Designing a minibinder for a DUF982 protein

The target is a DUF982 domain-containing protein from Hyphomicrobiales.

Target sequence: MKRAIWDTPITLEDPVTGIMRTVKTVRQARSMLDRSWPAYHGSQYRRAEQICDDALKGGCDGTKARQAFIAAAVEAHFRLS

Starting binder sequence: QEEEEDEDEEFNEALREFLKSMDEVDAEIFRLMLAFNSSRDPKRKKKLLRKIASGVEKIDDPDIKELAESYLAQNA

All structures and binding outcomes described here are computed predictions, not measurements.

The first variant, S38R/D63H/Y71F, is favored by the calculation over the starting binder and becomes the current lead. In helix 4, Phe71 lacks the hydroxyl that bonded to the backbone of target Val74 but still rests against that residue and target His77. Binder His63 trades a salt bridge with target Arg47 for packing, while binder Arg38 only grazes the surface. New hydrogen bonds from binder Asn37 and Ser70 may offset the losses.

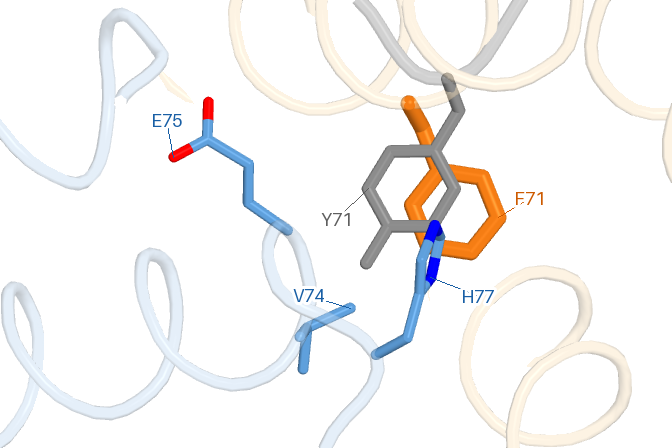
Y71F near target Val74, Glu75 and His77, with the old binder laid onto the new pose (old side chain gray, new orange, target residues blue). In every panel, a dashed line is a polar contact in that particular model; only those that persist from model to model count as bonds in the text.

E10Y/N37I/R38Y is disfavored relative to the current lead. In helix 2, binder Asn37 hydrogen-bonds to target His77 and the backbone of target Val74 and Phe78. Isoleucine packs in the same place, but its side chain cannot form these bonds, which probably outweighs the contacts Tyr38 gains with target Arg79 and Leu80.

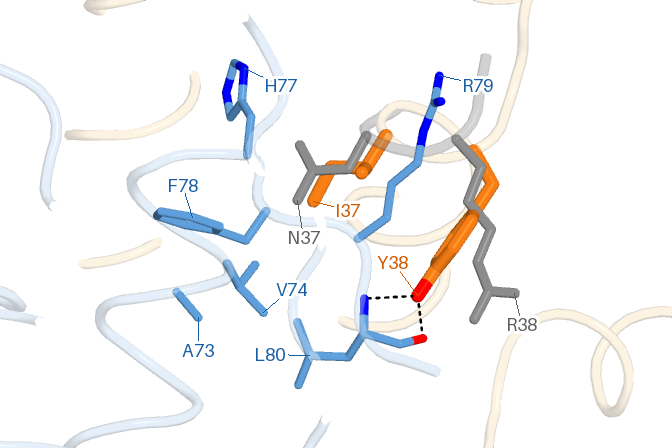
N37I/R38Y beside target Val74, His77, Phe78, Arg79 and Leu80.

The calculation strongly disfavors A14Q/F30W/N37L. Binder Trp30 reaches more of the target helix, but Leu37 lacks the bonding amide. Around the enlarged residue 14 in helix 1, binder Asn12 loses its bond to target Pro9, and binder Glu17 its salt bridge to target Arg66. Both regions may contribute.

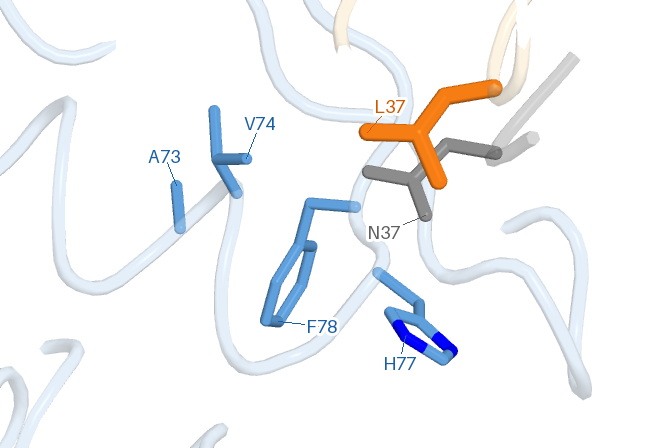
N37L with target Ala73, Val74, His77 and Phe78.

E17D/F18M makes little difference, so the current lead stays. In helix 1, Met18 covers target Gln67 and Ile70 as phenylalanine does. The shorter Asp17 gives up the salt bridge to target Arg66, suggesting that this pairing is dispensable.

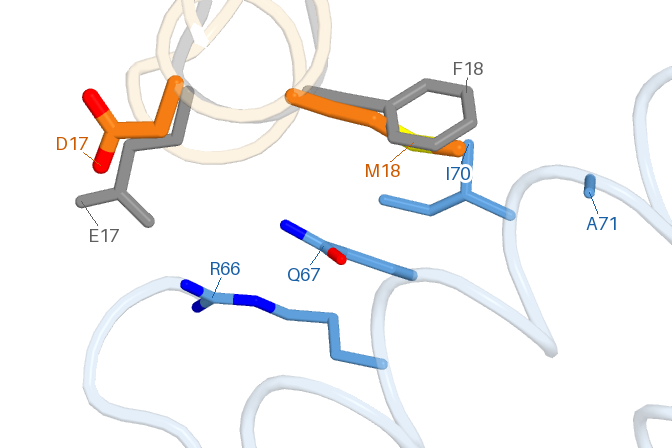
E17D/F18M facing target Arg66, Gln67, Ile70 and Ala71.

F18E/N37Q/L67F is heavily disfavored. No reliable binding arrangement emerges, so new contacts cannot be read. Plausible causes include a charge beside hydrophobic target Ile70, an overlong amide at binder position 37, and a bulky ring where binder Leu67 lies against target Gln44, Val74 and Glu75.

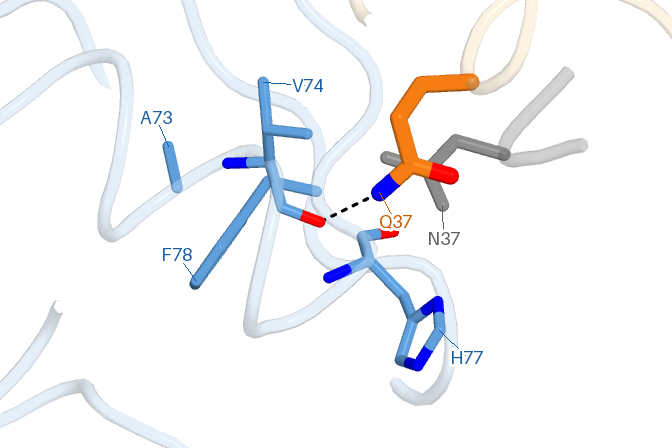
N37Q and target Ala73, Val74, His77 and Phe78.

With F30M/H63F, the prediction is essentially unchanged, and the variant is set aside. Binder Met30 preserves the hydrophobic contact with target Val74, and binder Phe63 leans on target Arg47 as histidine does, adding a bond from its backbone to target Gln44. Both appear to be adequate substitutes.

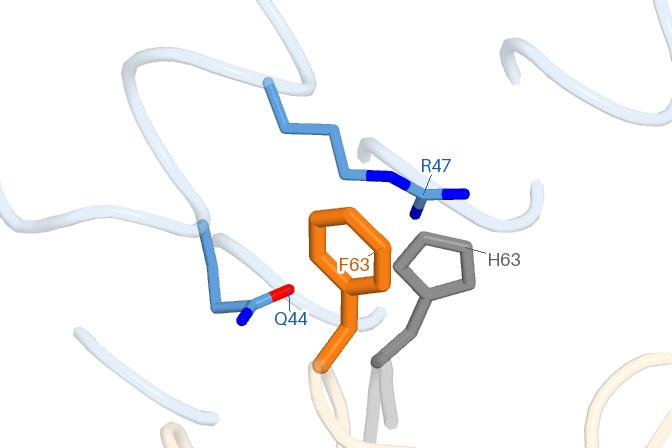
H63F next to target Gln44 and Arg47.

E10V/F71I/Q74A also comes out level with the current lead. Binder Ile71 loses most of the ring's packing, and Ala74 drops glutamine's contacts with target Tyr40 and Glu75. Binder position 10 has no lasting contact either way. Renewed packing by binder Phe30 and Leu34 may compensate.

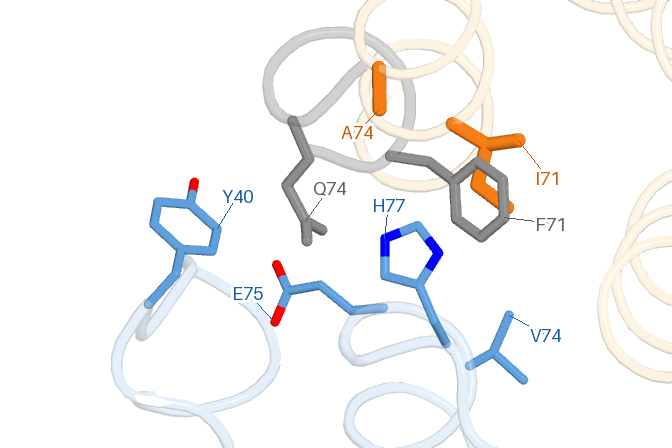
F71I/Q74A near target Tyr40, Val74, Glu75 and His77.

The calculation is indifferent to L15I/F36N/F71L. In helix 1, Ile15 keeps leucine's hydrophobic contact with target Leu80. Binder positions 36 and 71 largely let go of target His77, but binder Gln74 gains a hydrogen bond to it and helix 2 adds packing elsewhere, perhaps evening things out.

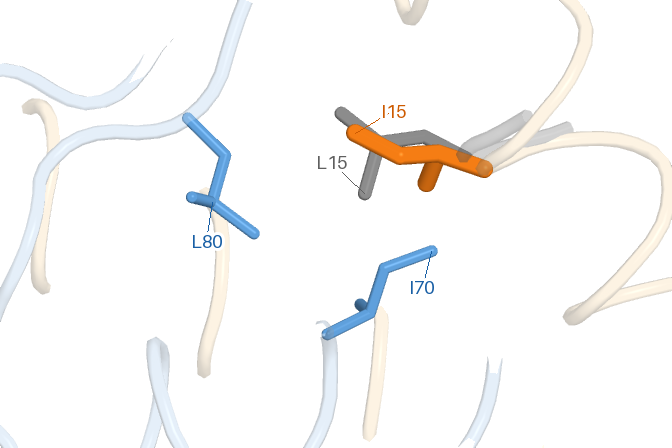
L15I with target Ile70 and Leu80.

N12S/S21E/E24A is neither favored nor disfavored. In the loop before helix 1, Ser12 retains asparagine's bond to the backbone of target Ser81, though not the one to Pro9. Binder positions 21 and 24 have little or no contact before or after, which may explain their tolerance of altered charge.

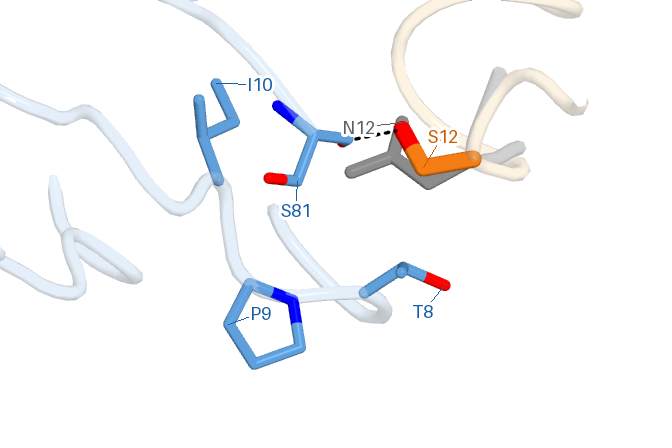
N12S beside target Thr8, Pro9, Ile10 and Ser81.

F36M/L67V/Q74F leaves the prediction about where it was. The smaller binder Val67 still reaches target Gln44, Val74 and Glu75. Binder position 36 loses its contact with target His77, while Phe74 picks one up in place of glutamine's contacts, apparently an even exchange.

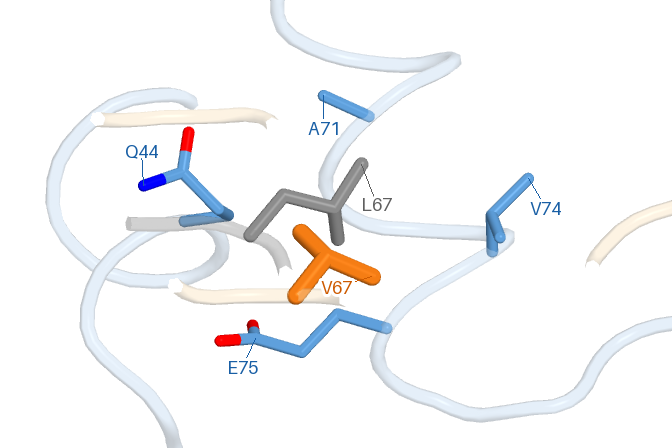
L67V among target Gln44, Ala71, Val74 and Glu75.

E10D/F18E/N37D is disfavored by the calculation. Binder Glu18 keeps its packing and adds a salt bridge to target Arg66, while Asp10 has no stable contact. Binder Asp37, however, loses the bonds to the backbone of target Val74 and Phe78. Aspartate resembles asparagine in shape but cannot donate a hydrogen bond to a carbonyl, a likely cost, although the charge near target Ile70 may also hurt.

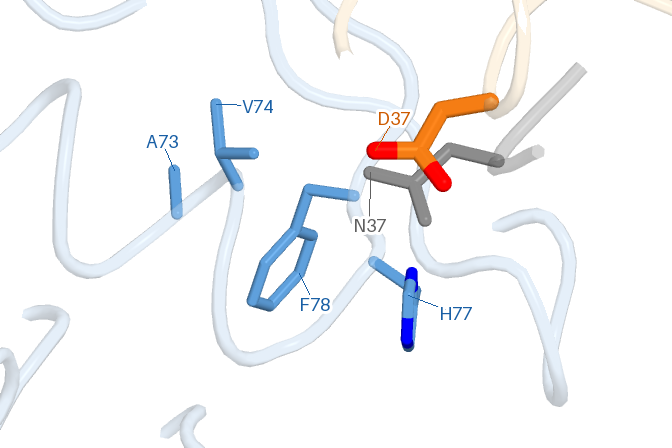
N37D near target Ala73, Val74, His77 and Phe78.

The calculation favors F30M/Q74R, making it the current lead. Binder Met30 still meets target Val74, and binder Arg74 repeats glutamine's contacts with target Tyr40 and Glu75. Binder Phe18 and Leu34 gain packing, but they do so in the neutral F30M/H63F too, so the contacts do not explain the improvement.

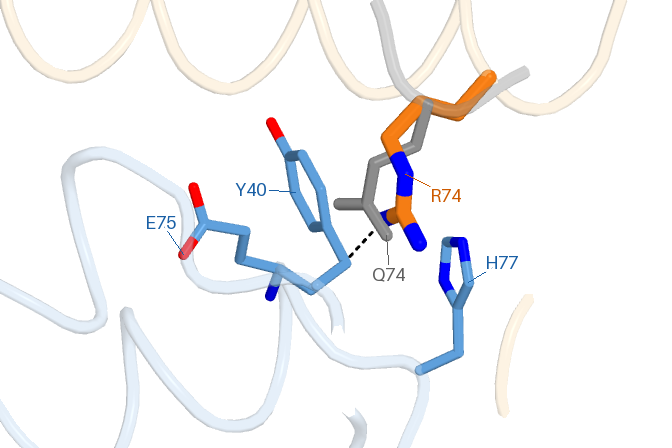
Q74R alongside target Tyr40, Glu75 and His77.

Against this new lead, R38V/F71L is disfavored. Binder Arg38 by now hydrogen-bonds to the backbone of target Leu80, which valine's side chain cannot do, and Leu71 loses the contact with target Val74. Since F71L was tolerated in an earlier combination, losing arginine is the likelier cause.

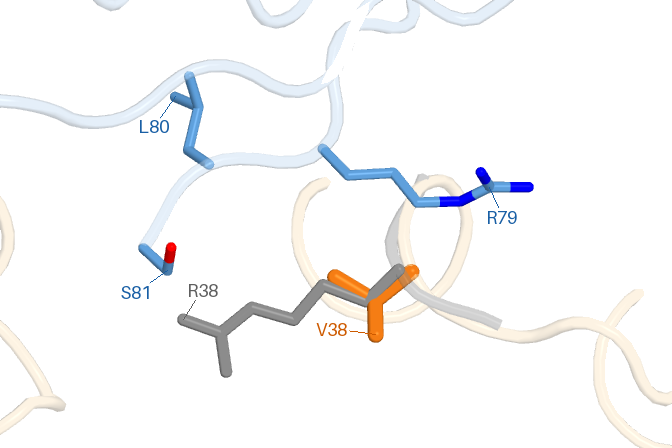
R38V opposite target Arg79, Leu80 and Ser81.

L15F/N37L/R40A is likewise disfavored. Binder Phe15 adds contact with target Ile10, but Leu37 forfeits asparagine's hydrogen bonds, and Ala40, in the loop after helix 2, loses the salt bridge to target Glu13. The extra hydrophobic packing seems unable to repay these polar losses.

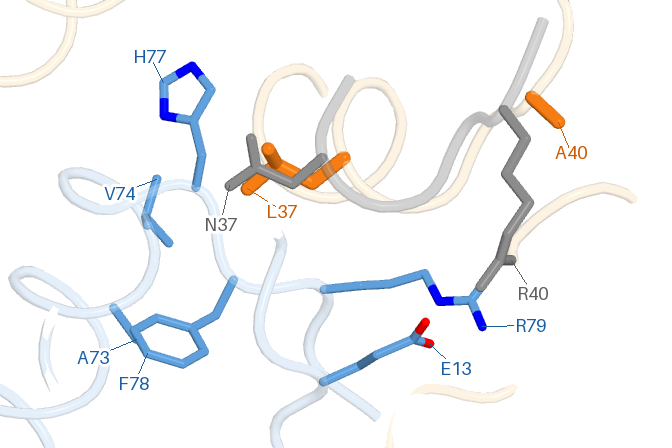
N37L/R40A with target Glu13, Val74, His77, Phe78 and Arg79.

E17W/M33W is strongly disfavored by the calculation. In the current lead, binder Glu17 pairs with target Arg66 and binder Met33 sits against target Val74. The variant cannot be placed on the target with confidence, so crowding by the large indole rings is only a possible explanation.

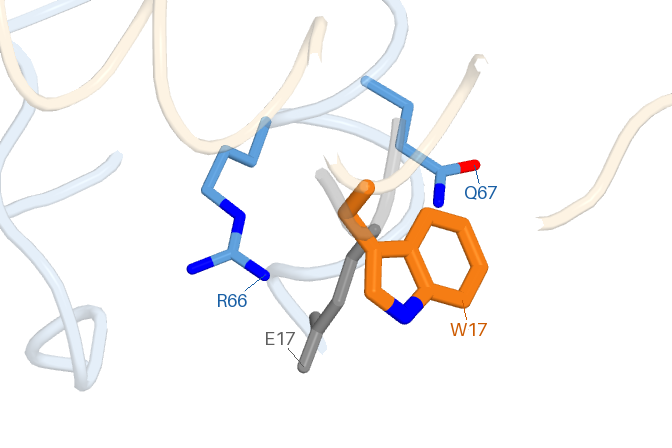
E17W near target Arg66 and Gln67, with the variant laid onto the earlier design's pose.

E7D/R31M/F36W is favored and becomes the current lead. In helix 2, Phe36 only brushes target His77, whereas the broader Trp36 settles against it. This is the most visible explanation, but binder positions 7 and 31, which have no stable target contact, could contribute indirectly.

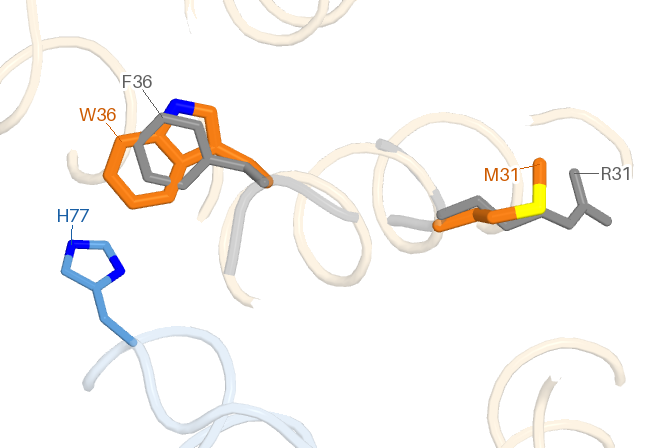
R31M/F36W with target His77.

The calculation strongly disfavors N12D/L15R/F18M. Binder Asp12 loses the bonds to the target backbone, Arg15 abandons leucine's contacts with target Ile70, Leu80 and Ser81, and Met18 holds only target Ile70. Binder Ala14 detaches too. Because F18M was tolerated earlier, the new charges are the likelier cause, especially arginine facing a hydrophobic patch.

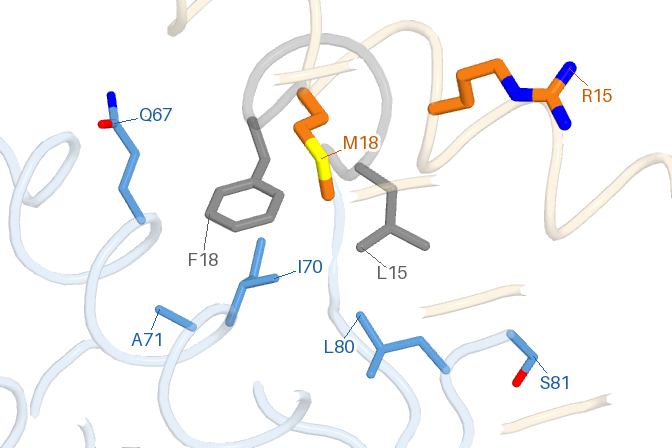
L15R/F18M near target Gln67, Ile70, Ala71, Leu80 and Ser81.

The best design overall carries E7D/F30M/R31M/F36W/S38R/D63H/Y71F/Q74R. It is strongly favored over the starting binder, and its interface is predicted with confidence.

Final binder sequence: QEEEEDDDEEFNEALREFLKSMDEVDAEIMMLMLAWNRSRDPKRKKKLLRKIASGVEKIDDPHIKELAESFLARNA

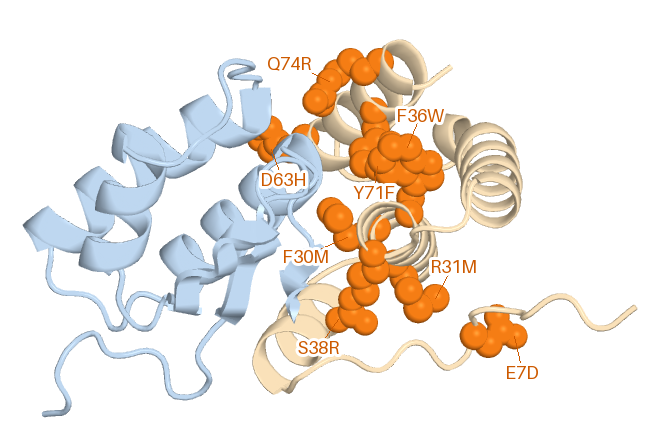
The whole final complex, with the target pale blue, the binder pale orange and side chains that differ from the start as orange spheres.

Against this target, the predictions favor hydrophobic cover for target Ile70, Val74 and Leu80, supplied by binder Leu15, Phe18, Met30, Met33 and Leu34. They also favor hydrogen bonds to the target's exposed backbone, from binder Asn12, Arg38 and especially Asn37. Every variant replacing Asn37 is disfavored, although always alongside other changes, which suggests that a short amide able to donate hydrogen bonds fits best. The preferred design also surrounds target His77 with binder Trp36, Phe71 and Arg74, and pairs binder Arg40 with target Glu13.

Modest nonpolar swaps at binder positions 15, 18, 67 and 71 can be tolerated, as can a shorter acid at 17. Judging from combined changes, the things to avoid are replacing Asn37, putting charge at binder positions 12, 15 or 18, stripping the arginines at 38 and 40, and introducing tryptophans at 17 and 33 together.